Fitting a nanobody to the ribonuclease P protein

How does a binder cover greasy side chains without stranding the charged ones beside them? That was the problem posed by a largely helical patch on the protein component of ribonuclease P from Verrucomicrobiota, where tryptophan, isoleucine, methionine and leucine lie among glutamates, arginines and a lysine. Every structure and binding effect described here came from computation, not from experiment.

The target sequence: MRLTRKRRMRQWGEFQIVRNGGKSAAGKYLVLGKLEGEMALDRRFGLITSKKAGKAVTRNLLRRRFREIIRKHGDNLHQNVMLVTIARWRASQATFQQLEADWIKTAKRLKIWHEQPIDPS

The starting nanobody: QVQLQESGGGLVQAGGSLRLSCVASGRTSGLNRMVWFRQAPGKERKFVAAIRDKRKLYAESVKGRFTISRDNAKNTVHLQMNSLKPEDTAVYYCHSIDSRTYREYWGKGTQVTVSS

Predicted starting complex, target first:
Amino acid sequence: MRLTRKRRMRQWGEFQIVRNGGKSAAGKYLVLGKLEGEMALDRRFGLITSKKAGKAVTRNLLRRRFREIIRKHGDNLHQNVMLVTIARWRASQATFQQLEADWIKTAKRLKIWHEQPIDPS
Amino acid sequence: QVQLQESGGGLVQAGGSLRLSCVASGRTSGLNRMVWFRQAPGKERKFVAAIRDKRKLYAESVKGRFTISRDNAKNTVHLQMNSLKPEDTAVYYCHSIDSRTYREYWGKGTQVTVSS
């Protein structure tokens, strides 16, 4: 999946709509929040890294890792889903493979995972 | 170049009703999802209701009491607020994000005050 600017959630109002109108599930290292269906504008991705996840360098590394996970697996999600990935404080202690596995497992619990990717182009 | 203007706020007794309106003007074709937020004094803005096409979404605290609707011919979104409570007291804001540019637009808000 290409993670273009169109696919990146940036606006406070978007995060609030997912938080208050959507559903969430917690993994070991992260929380996923979703809003899906016609209310979602597009397949869009937001990231939240709290100060509890570490200093700025650590949080930037976590953002890069989550963007890579989204690039690898974003096409396995249902269409028309807004998904927020929230790093828990343990996220800085995880390997990339642990974050990736936790992200996929949590997406499956939210029932937004397609085993066959939706063709991006 | 989008403007959102709320109206219909005011003072009302608990148990009463108000109808808010939000008129969109300018380049409105990308405003597919229209949203109401509210902000009580000293608190963060909170989601109230959203409408896109035929789908509606409500915060749990307002389900069954508030109804969102849209008149596309007038570029107007309404929020019918019934069974009002003092905790509904807030400035109510109209919100949208342009579906092509992802620019965020807010109205200036309308005050709703519910007295006990």

Residues are numbered sequentially along each chain, not by an antibody scheme, and all swaps were in the nanobody. At the start, its framework lay against the target helix carrying Trp12 and Ile17. CDR1 and CDR2 gathered around the target's Glu38, Met39 and Leu41, while CDR3 reached the target's Lys6, Gln11 and Arg44. Each mutant was made from the best design so far and compared with it.

The first mutant was K56L + L57F, both in CDR2. Lys56 had only brushed the target's Met39, while Leu57 rested on Gly21 and Met39. Predicted affinity fell steeply, and the model could not place the binder reliably. That left no contacts to interpret, though a phenylalanine ring may have been too bulky for the space leucine occupied.

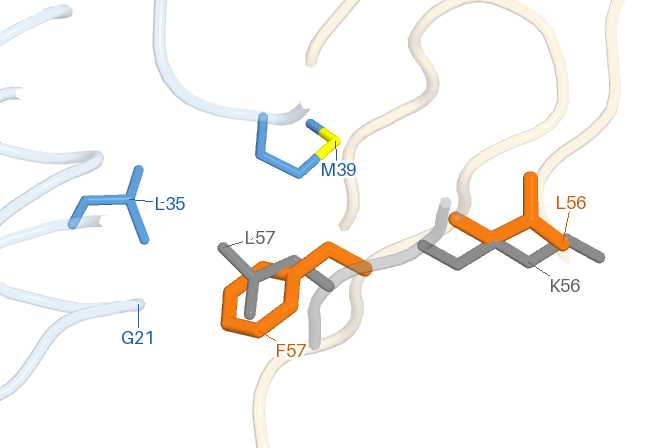
K56L + L57F near the target's Gly21, Leu35 and Met39, with old side chains in gray, new ones in orange and target residues in blue. Only one of the repeated predictions is pictured each time, with dashes for its possible hydrogen bonds; the discussion ignores those that don't recur across predictions.

R52Q replaced a CDR2 arginine that lay against the target's Met39 and hydrogen-bonded to the backbone of Glu38 and Ala40. The predicted effect was negative. Gln52 kept the Met39 contact but made neither bond, and a new backbone hydrogen bond from the binder's Tyr102 to the target's Gln11 did not compensate. Glutamine probably gave up arginine's polar contacts without offering much nonpolar surface in return.

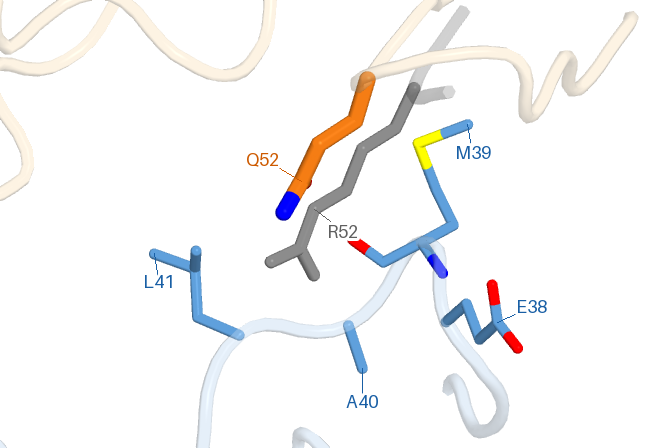
R52Q beside the target's Glu38, Met39, Ala40 and Leu41.

D53K reversed the charge of a CDR2 aspartate that had no consistent contact with the target. Predicted affinity rose, and this became the best design so far. Lys53 only grazed the target's Glu38, so the likely explanation was electrostatic: a negative charge near that glutamate had become a positive one, which can help even without close contact.

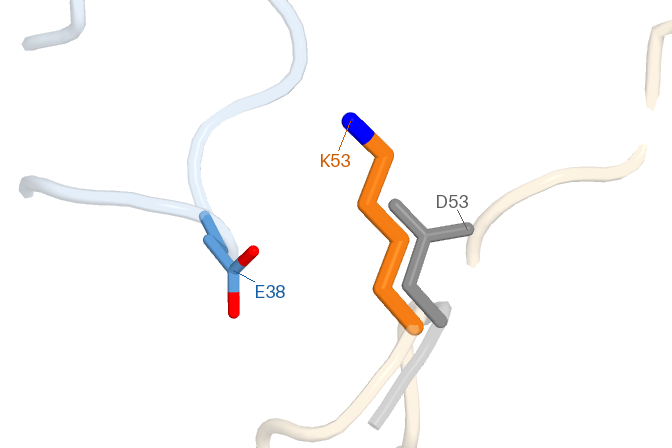
D53K and the target's Glu38.

In CDR3, I97V trimmed a methyl group from an isoleucine that leaned on the target's Glu14. The prediction hardly moved, and the swap was not kept. Val97 touched Glu14 and Leu41, and the binder's Arg33 gained a salt bridge to Glu14. A slightly smaller branched, nonpolar residue apparently served equally well.

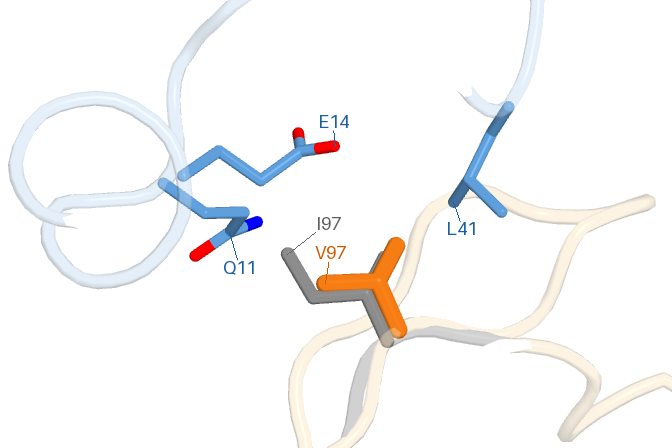
I97V among the target's Gln11, Glu14 and Leu41.

Next came A50S + L57F + Y102G. Ala50 had touched the target's Met39, Leu57 had touched Gly21 and Met39, and Tyr102 in CDR3 had lain against Lys6 and Arg44. The mutant scored far below the best design so far, with no trustworthy model of the complex. A hydroxyl beside methionine, a bulkier residue at 57 and the loss of the tyrosine ring were all plausible causes.

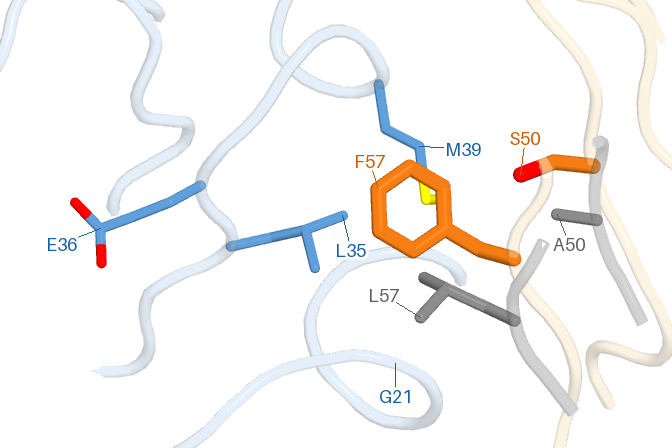
L57F and A50S near the target's Gly21, Leu35, Glu36 and Met39.

R33K + A50L + R55K altered the Met39 neighborhood from several sides. Arg33 in CDR1 had stretched across the target's Ile17, Met39 and Leu41 and hydrogen-bonded to the Met39 backbone, while Ala50 touched Met39 and Arg55 touched Glu38. Predicted affinity dropped. Leu50 reached Ile17 and Met39, Lys55 met Glu38 and Met39, and the binder's Glu44 gained a salt bridge to the target's Arg19. Lys33, however, only skimmed Met39 and Met82. Lysine keeps arginine's charge but lacks its flat, hydrogen-bonding guanidinium group, which may have mattered, although the swaps were not separated.

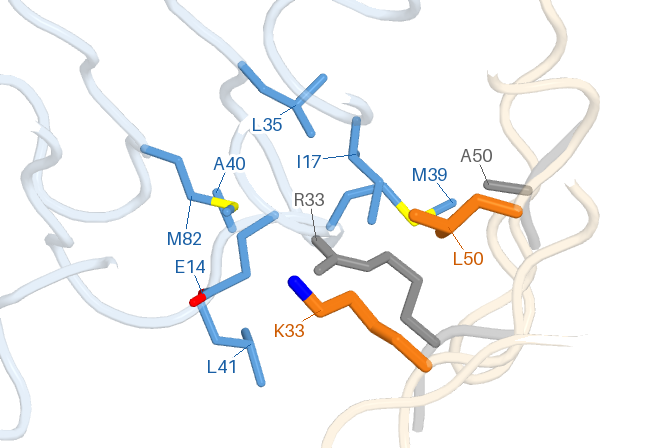
R33K and A50L with target residues including Ile17, Met39, Leu41 and Met82.

K53I put a nonpolar side chain in place of the lysine that lightly touched the target's Glu38. This mutant scored below the best design so far. Ile53 actually made fuller contact with Glu38, but a hydrocarbon cannot balance a carboxylate. With aspartate, lysine and isoleucine now compared, charge seemed to count for more here than contact area.

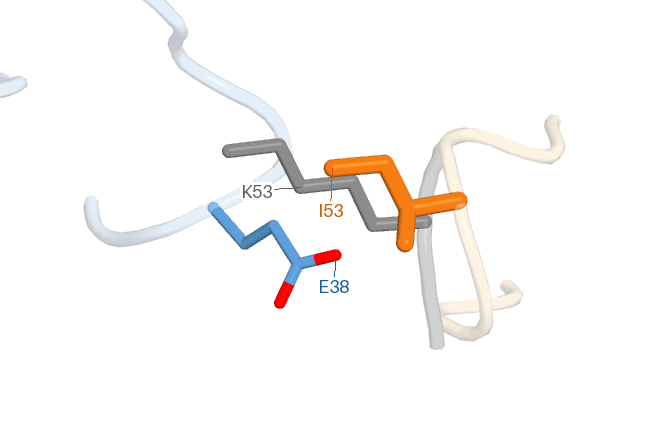
K53I next to the target's Glu38.

R33A + Y102L removed both the arginine that spanned the target's Ile17, Met39 and Leu41 and the tyrosine that met Lys6 and Arg44. The predicted effect was strongly negative. Ala33 scarcely reached Met39, while Leu102 kept Arg44 and made a backbone hydrogen bond to Gln11. The target's Leu41 gained the binder's Asn32 as a neighbor but lost Arg52. Shrinking two large side chains probably left too much of the site uncovered.

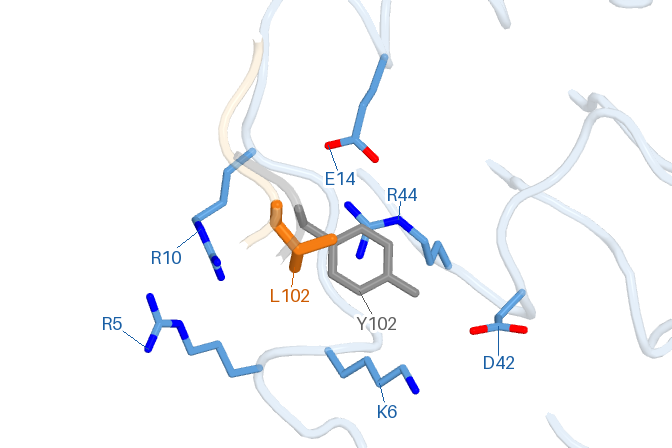
Y102L with target residues including Lys6, Asp42 and Arg44.

R33F + R55N + Y102T changed the same pair, along with the Arg55 that rested on the target's Glu38. Predicted affinity fell. Phe33 covered Met39, Leu41 and Met82 but could not hydrogen-bond to the Met39 backbone. Asn55 hydrogen-bonded to Glu38, and Thr102 made only glancing contact with Gln11 and Arg44. The binder also lost Ala50's contact with Met39 and Glu104's hydrogen bond to the Gly13 backbone. The cost may have been spread across the interface.

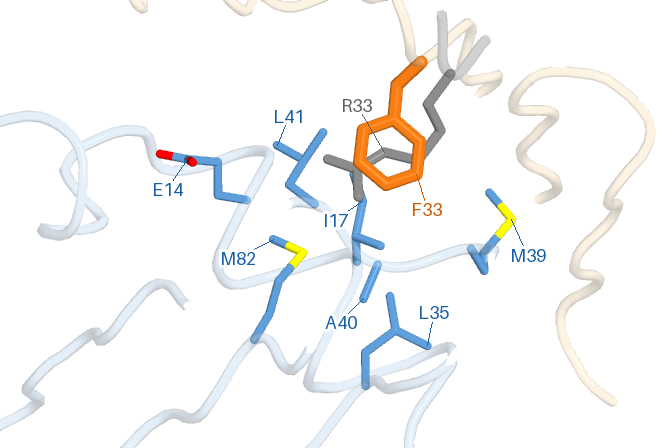
R33F with target residues including Ile17, Met39, Leu41 and Met82.

In R55V + K56T + R103P, the old Arg55 had contacted the target's Glu38, Lys56 had brushed Met39, and Arg103 in CDR3 had no regular partner. The predicted effect was positive, and the trio was carried forward in the best design so far. Val55 touched both Glu38 and Met39, Thr56 stayed at the fringe of Met39, and Pro103 just reached Gln11. The binder's Arg52 also gained a salt bridge to Glu38. That bridge, the extra cover on Met39 or a proline-stiffened CDR3 could each have contributed.

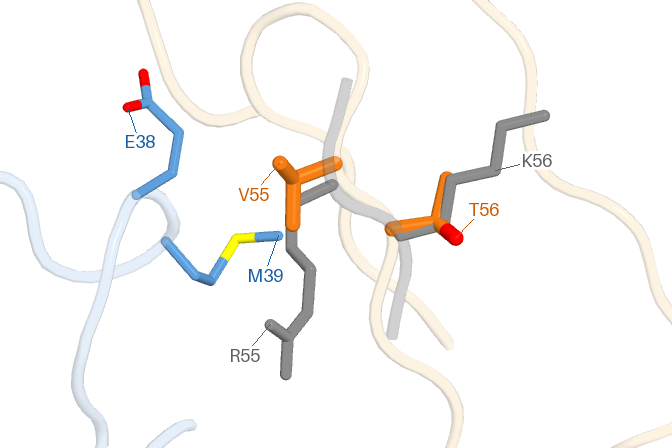
R55V and K56T beside the target's Glu38 and Met39.

Y102W enlarged a ring that by now lay against the target's Lys6 and Arg44, hydrogen-bonded to Asp42, and bonded through its backbone to Gln11. Predicted affinity was essentially unchanged, so tyrosine stayed. Trp102 kept the Gln11 bond, touched Lys6, Leu41, Asp42 and Arg44, and traded the Asp42 hydrogen bond for one to the Lys6 backbone. Either aromatic residue seemed able to lie along these long, charged side chains.

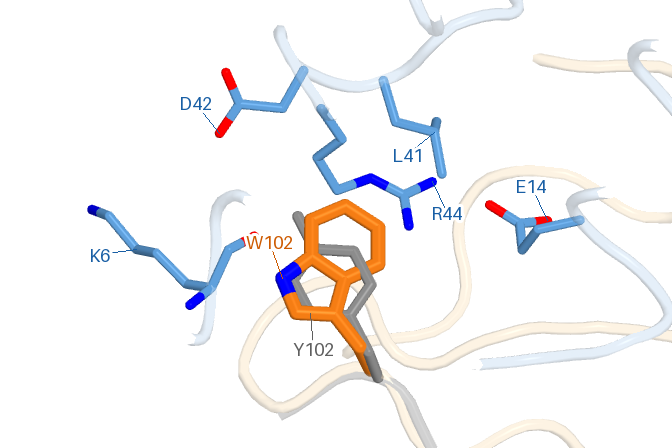
Y102W with the target's Lys6, Glu14, Leu41, Asp42 and Arg44.

A50S + L57F revisited the alanine on the target's Met39 and the leucine on Gly21 and Met39, this time leaving Tyr102 alone. Predicted affinity plunged, and no dependable binding arrangement emerged. L57F was common to all three mutants that had ended this way, which made crowding at 57 the leading suspect, although that swap was never tested alone.

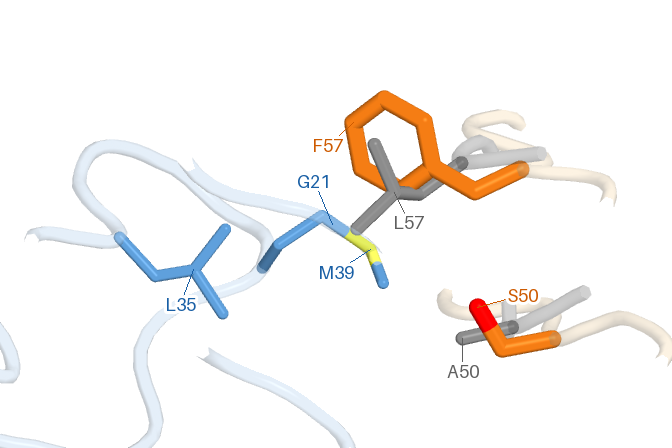
L57F + A50S near the target's Gly21, Leu35 and Met39.

N32K + R52L changed a CDR1 asparagine touching the target's Leu41 and the arginine that contacted Glu38, Met39 and Leu41, holding Glu38 by a salt bridge and a backbone hydrogen bond. The pair scored above the best design so far and took its place. Lys32 still touched Leu41, and Leu52 kept all three neighbors without the polar bonds, while the binder's Phe37 lost contact with the target's Trp12. Leucine may have suited the nonpolar Met39 and Leu41 in a way glutamine had not, but the gain could not be assigned to either swap.

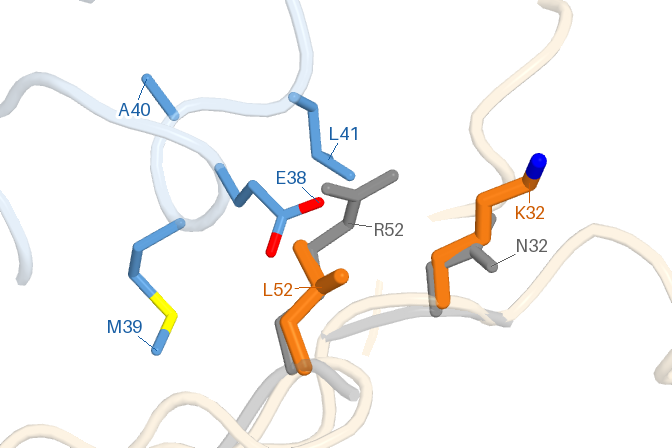
R52L + N32K with the target's Glu38, Met39, Ala40 and Leu41.

L57V shortened the leucine lying on the target's Gly21 and Met39. The predicted effect was negative. Val57 touched the same two residues, so the contacts alone did not explain the drop. Valine, which branches closer to the backbone, perhaps filled the space less snugly.

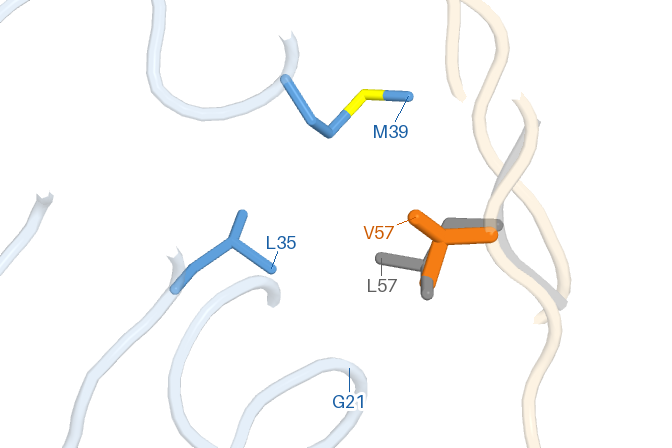
L57V near the target's Gly21, Leu35 and Met39.

L57T + Y102S put small hydroxyl-bearing residues in place of that leucine and of the tyrosine, which rested on the target's Arg44 and bonded through its backbone to Gln11. The mutant scored far below the best design so far. Thr57 lost Gly21, and Ser102 lost Arg44 while keeping the backbone bond. Salt bridges from the binder's Arg33 to the target's Glu14 and from Lys53 to Glu38 also disappeared. Losing bulk at two separate spots probably loosened the whole fit.

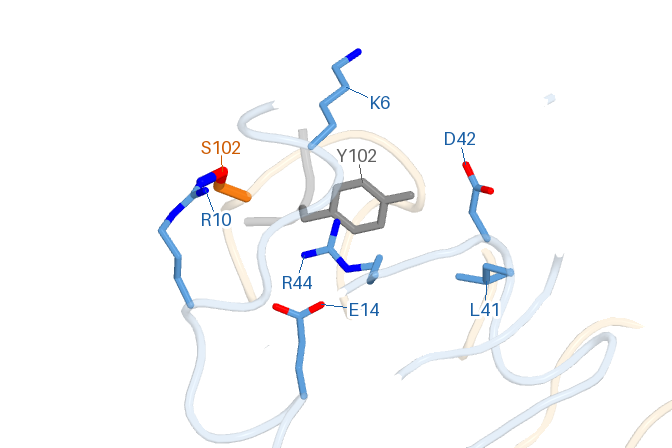
Y102S with target residues including Lys6, Asp42 and Arg44.

L52R + V55R restored two original arginines, replacing the leucine on the target's Glu38, Met39 and Leu41 and the valine on Met39. The predicted effect was neutral, and the swaps were set aside. Arg52 kept those neighbors and regained its bond to the Glu38 backbone, while Arg55 only skirted Glu38 and Met39. Elsewhere, the binder's Phe37 and Tyr102 regained the target's Trp12 and Lys6, and Lys32 slipped off Leu41. The nonpolar pair was evidently not essential, so the earlier gains may have owed something to the accompanying swaps.

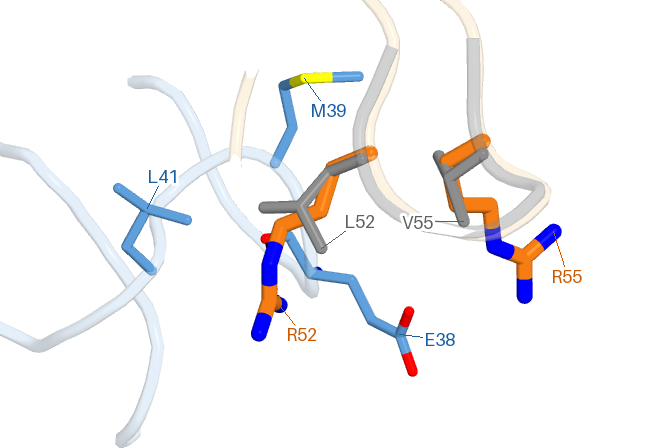
L52R + V55R beside the target's Glu38, Met39 and Leu41.

Y102L was then made alone, removing the ring that lay on the target's Arg44. Predicted affinity declined. Leu102 kept the backbone bond to Gln11 but touched Lys6 instead of Arg44, and the binder's Lys32 lost the target's Leu41. Since tryptophan had been tolerated, the position seemed to need a broad aromatic face more than simple hydrophobicity.

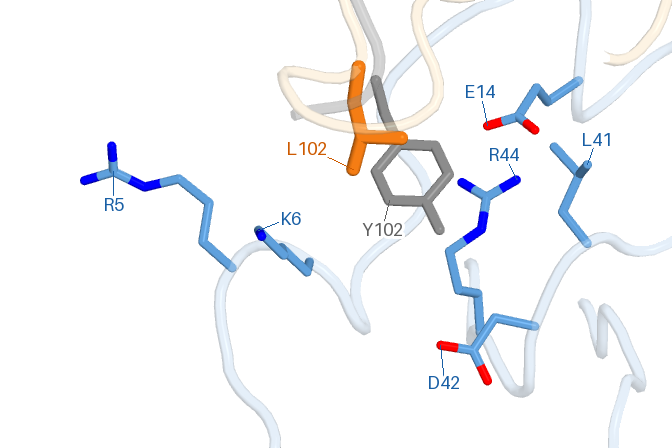
Y102L with target residues including Lys6, Leu41, Asp42 and Arg44.

I97T + Y102L paired that swap with a change to the isoleucine touching the target's Gln11 and Glu14. This time predicted affinity fell sharply. Thr97 retained only Glu14, and Leu102 only its backbone bond to Gln11. The binder's Phe37 regained the target's Trp12, but its Glu44 lost the salt bridge to Arg19. The drop exceeded that of Y102L alone, pointing to an added cost from threonine. Because the similarly shaped valine had been tolerated, polarity was the likelier problem.

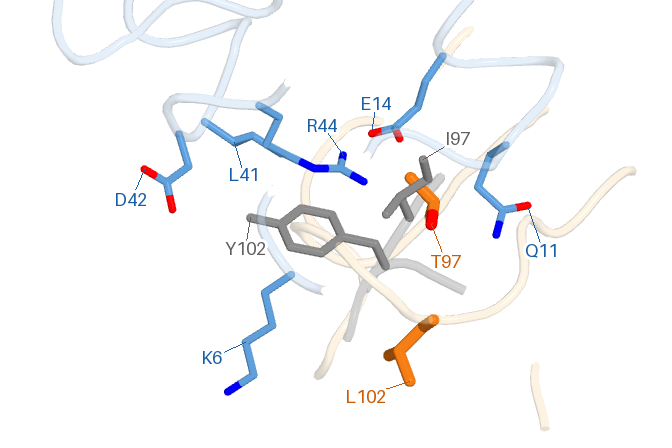
Y102L + I97T with target residues including Gln11, Glu14 and Arg44.

T56F placed a large ring where threonine had just brushed the target's Met39. The mutant scored level with the best design so far and was not adopted. Phe56 was no more engaged with Met39, while the binder's Lys32 and Phe47 lost contact with the target's Leu41 and Gly21, respectively. Position 56 probably faced mostly away from the target.

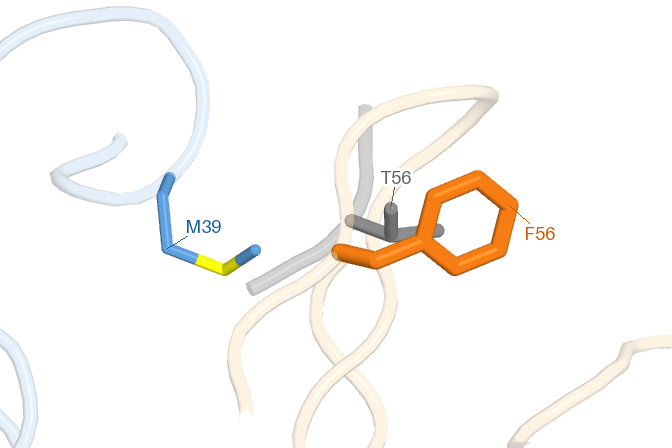
T56F and the target's Met39.

The best design overall was therefore the one reached with N32K + R52L, carrying N32K + R52L + D53K + R55V + K56T + R103P relative to the start. Its predicted affinity was far above the starting nanobody's, and its interface was modelled with confidence.

The final sequence: QVQLQESGGGLVQAGGSLRLSCVASGRTSGLKRMVWFRQAPGKERKFVAAILKKVTLYAESVKGRFTISRDNAKNTVHLQMNSLKPEDTAVYYCHSIDSRTYPEYWGKGTQVTVSS

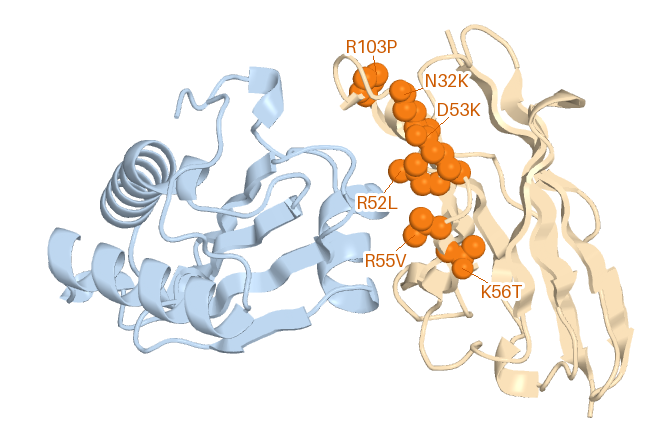
The final complex, with the target in pale blue, the binder in pale orange and side chains that differ from the start as orange spheres.

The predictions favored a binder that covered the target's Met39 and Leu41 closely and answered the nearby glutamates with positive charge. At binder position 33 that meant arginine, which combined nonpolar contact, a backbone hydrogen bond and a salt bridge to Glu14, although its replacements were only tested alongside other swaps. Position 53 preferred lysine, facing Glu38. Position 57 preferred leucine, and 52 accepted leucine or arginine. In CDR3, the models favored a branched nonpolar residue at 97 and tyrosine or tryptophan at 102, near the target's Arg44. Positions 55 and 56 were more forgiving. The binder's Val35, Phe37, Arg45, Phe47 and Trp106 covered the target's Trp12 helix but were never varied.

The predictions argued against aspartate or isoleucine at 53, glutamine at 52, valine at 57 and leucine at 102. They also disfavored every combination that replaced Arg33, put phenylalanine at 57, or put a small polar residue at 50, 57, 97 or 102. Extra contacts alone did not reliably raise predicted affinity on this target, where matching charge and shape appeared to matter more.